The starting design is a nanobody (VHH) modelled against a polyubiquitin-like protein from jawed vertebrates (Gnathostomata). Every structure and binding outcome described here is computed rather than measured.

Target: MGKIFQVIIYGLRDEKIIIDLGSTEEEMNNTTVLELKTKIVLRLPGNSDSPEDLRLIFANKELKDSAKLSDYQIKDNSVILMILRLPGKN

Starting design: EVQLVESGGGLVQPGGSLTLSCAASGSISGINLMAWYRQAPGKKRELVAGIAASGLRNYMDSVKGRFTISRDNAKNSVYLQMNSLRAEDTAVYYCAAFKEQSPYTIVRYWGQGTLVTVSS

Predicted complex (target, then binder):
């Protein structure tokens, strides 16, 4: 029975990934962008991707790894655009 | 509603060049990214290149170094410069825009497409 706080990750190749961020708003608010990227990479096919290969965009801002989700006013069910760099290259 | 109008497609010989243009109009506030996709006969539509409002660019591996995406914010337009064209680049090219309708909704809009044929 608990509420699950989540965000929705939308990629350019029709990716749609739901990421669970905890059972309290405080857990979601204190999640860092790097932690979010780490969770996303675990859901992507293949083992070669790392959080450094992801760029996340919300409200026209590219999200910085060290920031918290609440710094960007990301809330439960927010939709975040993902750009994945090509494997093995810059 | 966002309207996207592509232009610049045509017939070109291998090794040639084309520039595709896409102009966005309508309720364009909140467009976070614009991209080019292509669909060859009998194939699924695939991402070619994208450019975010931040200037971040992304390319599919087979076009990297040959294609360049750019944008002109004053004209609400995105361009795809295609150089060193190959037969495998033959496809209908579609412009797409990703608009943040709200913090909870992204909508992708499509243009009608422009045909690029690379043939000797």
């Amino acid at each position: 029975m608990g509420k699950i706080f989540q965000v929705i990750i939308y990629g350019l190749r029709d990716e749609k990934i739901i990421i669970d961020l905890g059972s309290t708003e405080e857990e979601m608010n204190n999640t860092t962008v790097l932690e979010l990227k780490t969770k996303i990479v675990l859901r992507l096919p293949g083992n070669s991707d790392s959080p450094e290969d992801l760029r996340l965009i919300f409200a026209n801002k590219e999200l910085k790894d060290s920031a918290k989700l609440s710094d960007y006013q990301i809330k439960d069910n927010s939709v975040i655009l993902m750009i994945l760099r090509l494997p093995g290259k810059n | 509603e966002v309207q996207l109008v592509e232009s610049g497609g045509g017939l070109v010989q291998p090794g040639g060049s084309l520039t595709l243009s896409c102009a966005a109009s309508g309720s364009i506030s909140g467009i976070n990214l614009m991209a080019w996709y292509r669909q060859a006969p009998g194939k699924k539509r695939e991402l070619v290149a994208g450019i975010a409002a931040s200037g971040l660019r992304n390319y599919m591996d087979s076009v990297k170094g040959r294609f360049t995406i750019s944008r002109d914010n004053a004209k609400n337009s995105v361009y795809l410069q295609m150089n060193s064209l190959r037969a495998e680049d033959t496809a209908v090219y579609y412009c797409a825009a990703f608009k943040e309708q709200s913090p909870y909704t992204i909508v992708r809009y499509w243009g009608q497409g422009t045909l690029v044929t690379v043939s000797s």

Numbering is sequential along each chain, with no antibody scheme applied. The binder covers a largely hydrophobic strand surface and its neighbouring loops. Its Leu33, Leu56, Phe98 and Ile106 collectively contact target Tyr10, Leu12, Arg55, Val79, Leu81 and Ile83. In CDR3, Pro103 shares a backbone hydrogen bond with target Val79, and Arg108 forms a salt bridge with target Asp14.

Each trial mutates the baseline, the best binder so far.

## Trial 1

Problem: A colleague expects p.Asn32Asp, p.Ala52Arg, p.Phe98Tyr and p.Arg108Val together to weaken binding. Does the prediction agree?

Solution: Yes, predicted binding is far weaker. No reliable pose emerges, but valine cannot preserve the salt bridge to target Asp14, and Arg52 might crowd target Ile57 and Ile83, which alanine only grazes. The baseline stays.

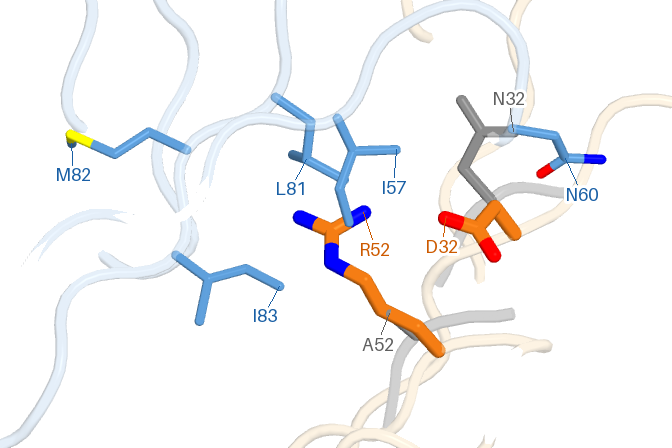
Mutations p.Ala52Arg and p.Asn32Asp overlaid on the baseline pose near target Ile57, Asn60 and Ile83, with old side chains gray, new ones orange and target residues blue. Dashes in these pictures mark polar contacts in a single prediction; the text counts only contacts that most of the models share.

## Trial 2

Problem: If the binder carried p.Ile31Ala, p.Asn32Arg, p.Tyr104Asp and p.Ile106Leu, would predicted binding strengthen?

Solution: No, it is predicted to weaken sharply, and the binder's placement is uncertain. Possible costs include removing the Tyr104 ring from target Asn77 and Ser78 and fitting a long arginine beside target Ile57 and Asn60.

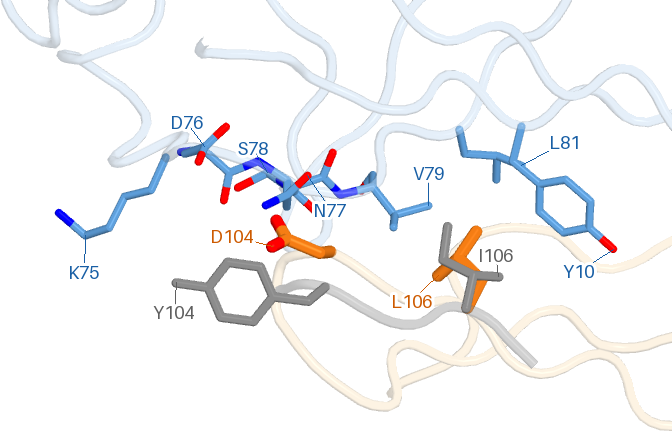
Mutations p.Ile106Leu and p.Tyr104Asp overlaid on the baseline pose near target Tyr10, Asn77 and Ser78.

## Trial 3

Problem: Can a variant with p.Leu56Arg and p.Arg108Lys out-bind the baseline in the model?

Solution: No, its predicted binding falls far short, with no dependable pose. Lysine keeps the charge that suits target Asp14, so the likelier problem is replacing leucine with a positive side chain beside target Arg55 and Ile83.

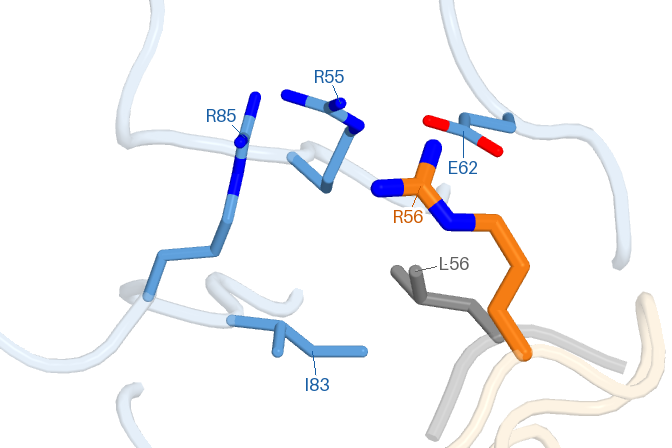
Mutation p.Leu56Arg overlaid on the baseline pose near target Arg55, Glu62 and Ile83.

## Trial 4

Problem: Would p.Leu33Trp, p.Ala53Asn, p.Leu56Trp and p.Glu100Ile compromise the binder's predicted hold?

Solution: Yes, the modelled hold is much weaker and the pose unresolved. Both leucines lie against target Ile83, where two bulky tryptophans may not fit. Isoleucine also cannot reproduce glutamate's hydrogen bond to the backbone of target Ala59.

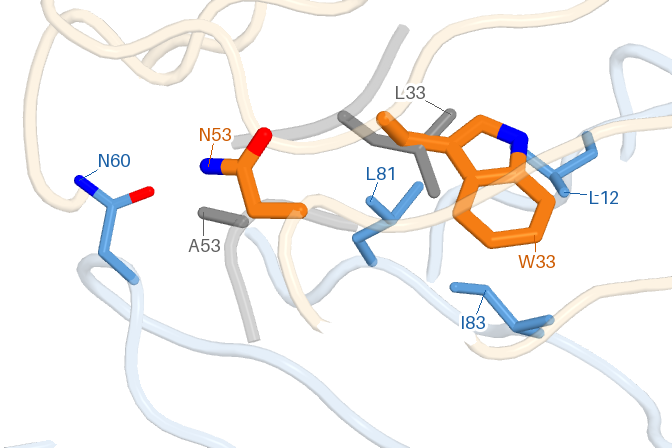
Mutations p.Leu33Trp and p.Ala53Asn with target Leu12, Asn60, Leu81 and Ile83.

## Trial 5

Problem: Is it true that p.Glu100Asp with p.Pro103Leu gives poorer predicted binding?

Solution: Yes, computed binding drops. The shorter Asp100 loses the hydrogen bond to target Ala59, while Leu103 keeps proline's contacts with target Phe58 and Val79. Lost reach may explain the decline, although binder Asn32 gains a hydrogen bond to the backbone of target Asn60.

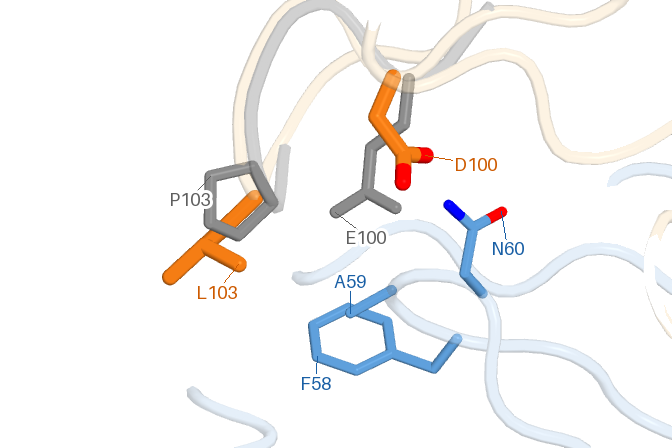
Mutations p.Pro103Leu and p.Glu100Asp with target Phe58, Ala59 and Asn60.

## Trial 6

Problem: With p.Tyr59Leu, p.Phe98Glu, p.Tyr104Asn and p.Arg108Val, would modelled binding get stronger?

Solution: No, it is predicted to become far weaker, without a trustworthy pose. Glu98 introduces charge where phenylalanine meets target Tyr10, Leu12 and Leu81, and Val108 cannot pair with target Asp14. Both plausibly contribute.

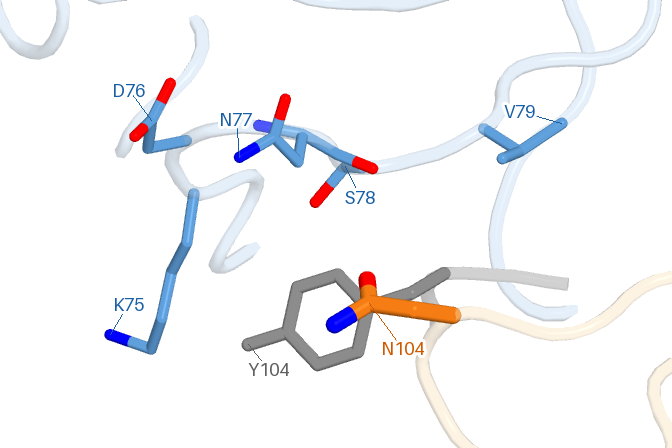
Mutation p.Tyr104Asn overlaid on the baseline pose near target Asn77 and Ser78.

## Trial 7

Problem: Can p.Arg57Thr with p.Glu100Phe beat the baseline's predicted binding?

Solution: Yes, predicted binding improves, and both mutations carry forward. Phe100 trades glutamate's hydrogen bond for packing against target Ile57, Phe58, Ala59, Val79 and Leu81. Covering this nonpolar patch probably helps more than Thr57 brushing target Ile83, though neither mutation is tested alone. Elsewhere, binder Ser54 gains a hydrogen bond to target Glu62, while binder Phe98 and Ile106 lose their packing against target Tyr10.

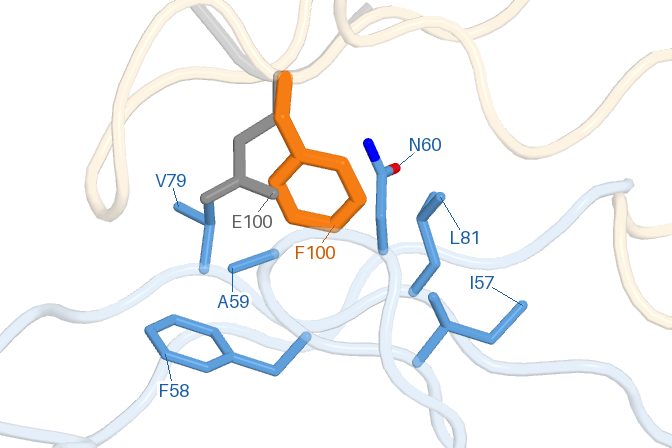
Mutation p.Glu100Phe with target Ile57, Phe58, Ala59, Val79 and Leu81.

## Trial 8

Problem: My colleague suspects that p.Tyr59Thr with p.Phe100Gly lowers predicted affinity. Is that so?

Solution: Yes, predicted affinity falls steeply. Glycine has no side chain to cover the patch around target Phe58, probably the main loss. Thr59 gives up only a glancing contact with target Arg13, and binder Ser54 loses its bond to target Glu62.

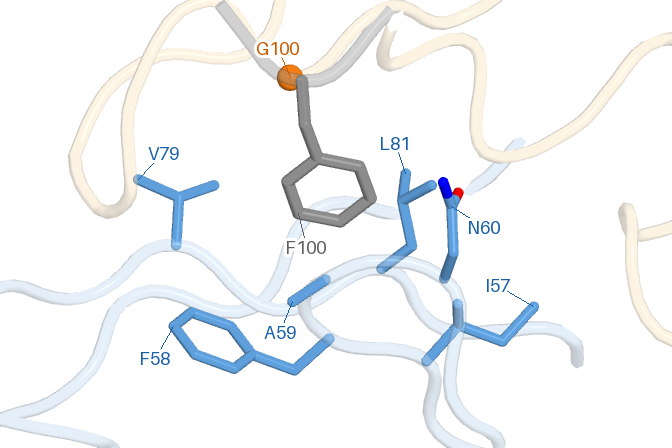
Mutation p.Phe100Gly with target Ile57, Phe58, Ala59 and Val79.

## Trial 9

Problem: If the binder carried p.Leu56Arg, p.Thr57Glu, p.Phe100Arg and p.Thr105Arg, would its computed binding tighten?

Solution: No, computed binding loosens greatly. With no settled pose, the likely explanation comes from the old contacts: charged arginines replace the leucine against target Arg55 and Ile83 and the ring covering the nonpolar patch around target Phe58.

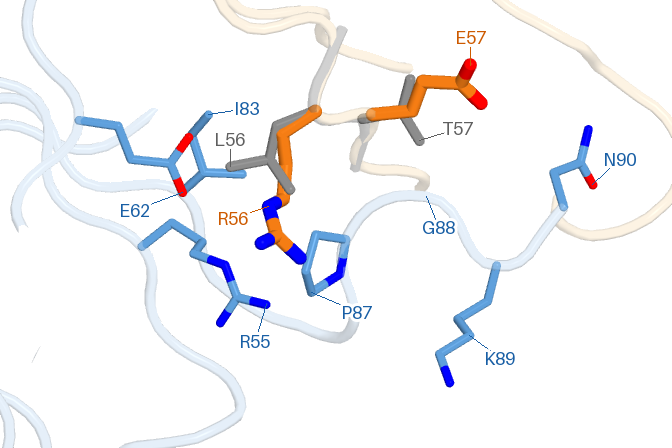
Mutations p.Leu56Arg and p.Thr57Glu overlaid on the baseline pose near target Arg55, Ile83 and Lys89.

## Trial 10

Problem: Is a variant with p.Asn58Val and p.Thr105Glu predicted to out-bind the baseline?

Solution: Yes, modelled binding is stronger, and it becomes the baseline. Val58 loses asparagine's hydrogen bond to the backbone of target Leu84 but stays against target Ile83, which may prefer a nonpolar partner. Glu105, like threonine, only skims target Val79. Binder Ile106 regains target Tyr10, while binder Ser54 loses its bond to target Glu62. Neither mutation's share is isolated.

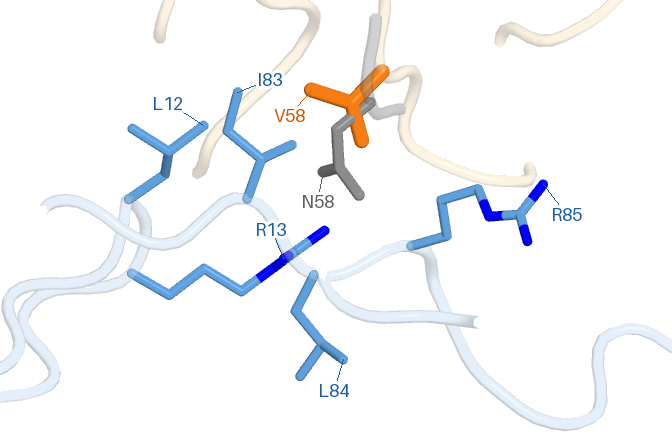
Mutation p.Asn58Val with target Leu12, Ile83 and Leu84.

## Trial 11

Problem: Would p.Phe98Tyr, p.Pro103Ser, p.Ile106Leu and p.Arg108Lys loosen the modelled hold?

Solution: Unlikely; the hold is predicted to tighten, and all four join the baseline. Tyr98 still meets target Leu12 and Leu81, Ser103 keeps the backbone bond to target Val79, and Lys108 preserves the salt bridge to target Asp14. Leu106 retains target Tyr10 and Leu81 but leaves Val79. These similar contacts do not explain the gain.

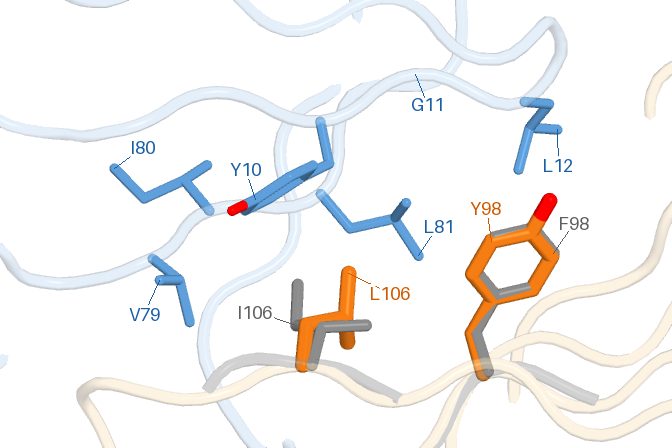
Mutations p.Ile106Leu and p.Phe98Tyr with target Tyr10, Leu12, Val79 and Leu81.

## Trial 12

Problem: Do p.Leu56Arg, p.Ser103Pro, p.Glu105Asp and p.Leu106Ile weaken predicted binding, as a colleague thinks?

Solution: Yes, predicted binding is much poorer. Arg56 gains a salt bridge to target Glu62, but loses leucine's packing against target Ile83 and sits near the like charge of target Arg55. That trade may be unfavorable, though the reversions at binder positions 103 and 106 could also matter.

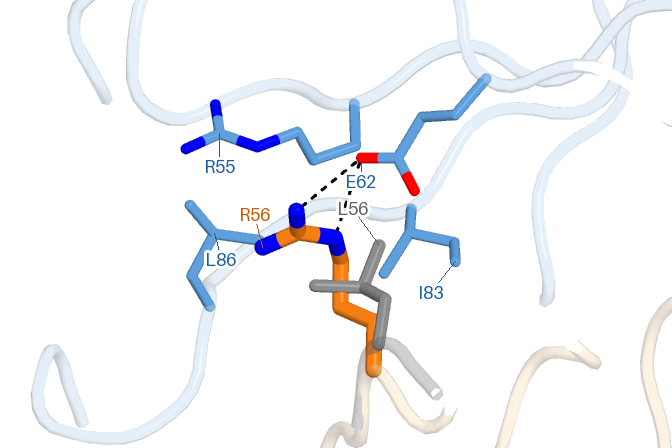
Mutation p.Leu56Arg with target Arg55, Glu62 and Ile83.

## Trial 13

Problem: Would carrying p.Leu33Phe and p.Leu106Val raise the binder's expected affinity?

Solution: No, expected affinity drops sharply. Phe33 adds contact with target Leu81, while Val106 exchanges that residue for target Val79. Binder Tyr98 gains contact with target Tyr10 and a hydrogen bond to target Leu12, but binder Phe100 loses target Val79. The rearranged packing may fit less well despite the new contacts.

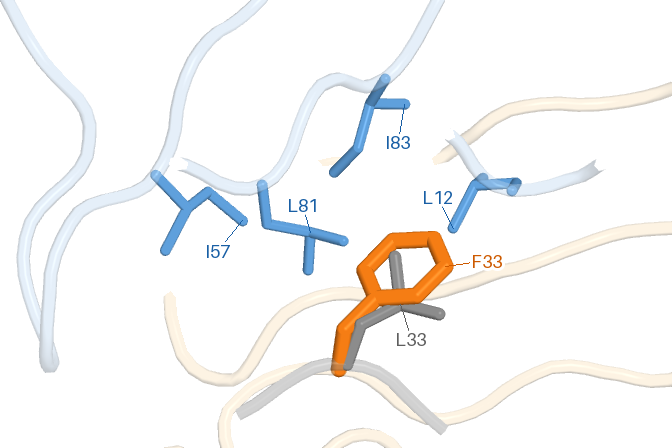
Mutation p.Leu33Phe with target Leu12, Leu81 and Ile83.

## Trial 14

Problem: Can p.Ser103Thr with p.Tyr104Val surpass the baseline's computed binding?

Solution: No, the prediction is roughly a tie, so the baseline stays. Thr103 preserves the contacts with target Phe58 and Val79. Val104 only brushes target Asn77 and Ser78, while binder Leu106 picks up target Val79. The tyrosine ring appears dispensable in this combination.

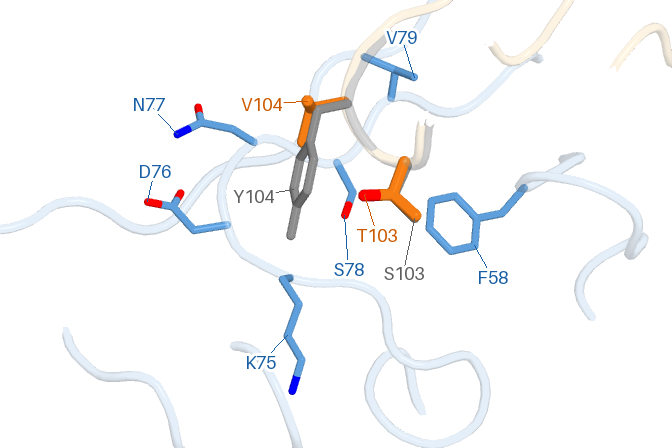
Mutations p.Ser103Thr and p.Tyr104Val with target Phe58, Asn77, Ser78 and Val79.

## Trial 15

Problem: Are p.Val58Phe, p.Tyr98Phe, p.Phe100Leu and p.Ser103Pro expected to compromise the binder's grip?

Solution: Yes, the predicted grip is far weaker. Leu100 misses target Ile57, which phenylalanine reaches. Binder Phe58 adds contact with target Leu12, but binder Leu56 loses target Ile83, and binder Asn32 switches its hydrogen bond from target Ala59 to Asn60. The lost packing may outweigh the additions.

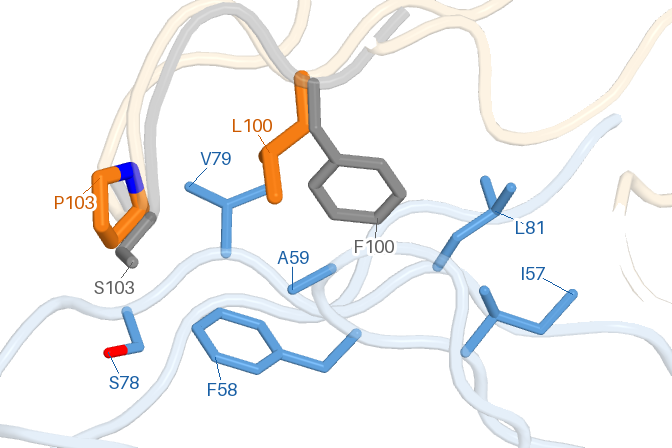
Mutations p.Phe100Leu and p.Ser103Pro with target Ile57, Phe58 and Val79.

## Trial 16

Problem: A colleague expects poorer binding from p.Phe100Val with p.Tyr104His. Does the model concur?

Solution: Yes, modelled binding is far poorer, and no convincing pose forms. Valine is hydrophobic but probably too short to span target Ile57, Phe58, Ala59 and Val79. The effect of histidine, replacing the tyrosine beside target Asn77 and Ser78, cannot be separated.

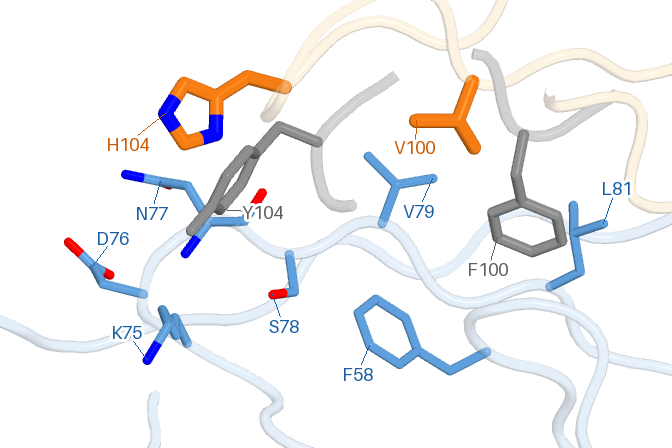
Mutations p.Tyr104His and p.Phe100Val with target Phe58, Asn77, Ser78 and Val79.

## Trial 17

Problem: If the binder had p.Leu56Gln and p.Leu106Tyr, would predicted binding improve?

Solution: No, it is predicted to weaken greatly. Polar Gln56 leaves target Ile83 and only grazes target Arg55, Glu62 and Arg85. Tyr106 keeps target Tyr10 and Leu81 and adds Val79. Lost hydrophobic packing, the tyrosine's bulk, or both may be responsible.

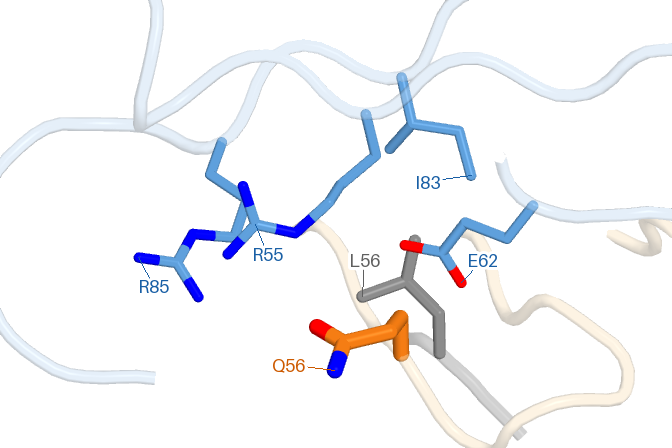
Mutation p.Leu56Gln with target Arg55, Glu62, Ile83 and Arg85.

## Trial 18

Problem: Can a variant with p.Leu56Arg, p.Val58Thr, p.Tyr104Gly and p.Leu106Arg out-bind the baseline in the model?

Solution: No, predicted binding falls far short, and the pose changes. Arg56 and Arg106 form salt bridges with target Glu35 and Asp65 respectively, and Thr58 meets target Lys39 and Leu42. Replacing several packing side chains probably spoils the match to the original site.

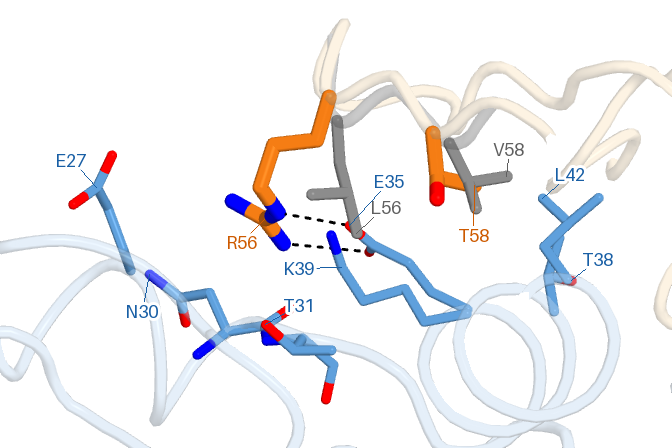
Mutations p.Leu56Arg and p.Val58Thr near target Asn30, Glu35, Lys39 and Leu42, with the old binder overlaid on the new pose.

## What the predictions favor

The best design comes from trial 11, with far stronger predicted binding than the start. It carries p.Arg57Thr, p.Asn58Val, p.Phe98Tyr, p.Glu100Phe, p.Pro103Ser, p.Thr105Glu, p.Ile106Leu and p.Arg108Lys.

Final design: EVQLVESGGGLVQPGGSLTLSCAASGSISGINLMAWYRQAPGKKRELVAGIAASGLTVYMDSVKGRFTISRDNAKNSVYLQMNSLRAEDTAVYYCAAYKFQSSYELVKYWGQGTLVTVSS

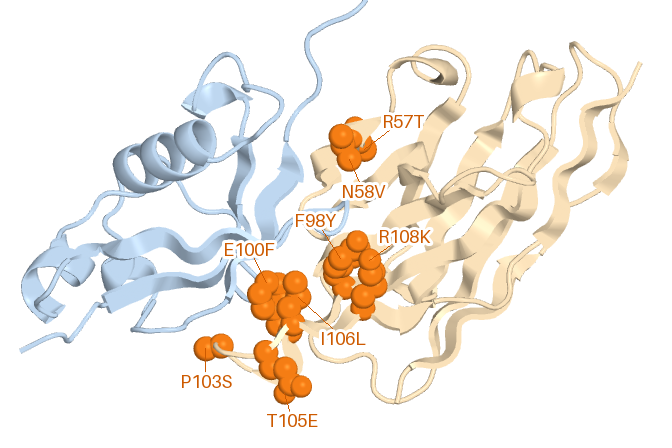
The final complex, with the target pale blue, the binder pale orange and side chains that differ from the start as orange spheres.

Because mutations come in groups, preferences at single positions are inferences. The predictions favor phenylalanine at binder position 100, covering target Ile57, Phe58, Ala59 and Val79. They also favor moderately sized aliphatic side chains, binder Leu33, Leu56, Val58 and Leu106, alongside aromatic Tyr98, over target Tyr10, Leu12, Leu81 and Ile83.

Around this core, the favored binder keeps a positive residue at 108 for target Asp14, and hydrogen bonds from its Asn32 and Tyr37 to the backbones of target Ala59 and Leu12. Serine or threonine suits binder position 103, whose backbone pairs with target Val79.

The predictions argue against smaller or charged replacements for binder Phe100, arginine or glutamine at 56, and large rings at 33. Extra salt bridges appear to be a poor exchange for well-fitted hydrophobic packing on this target.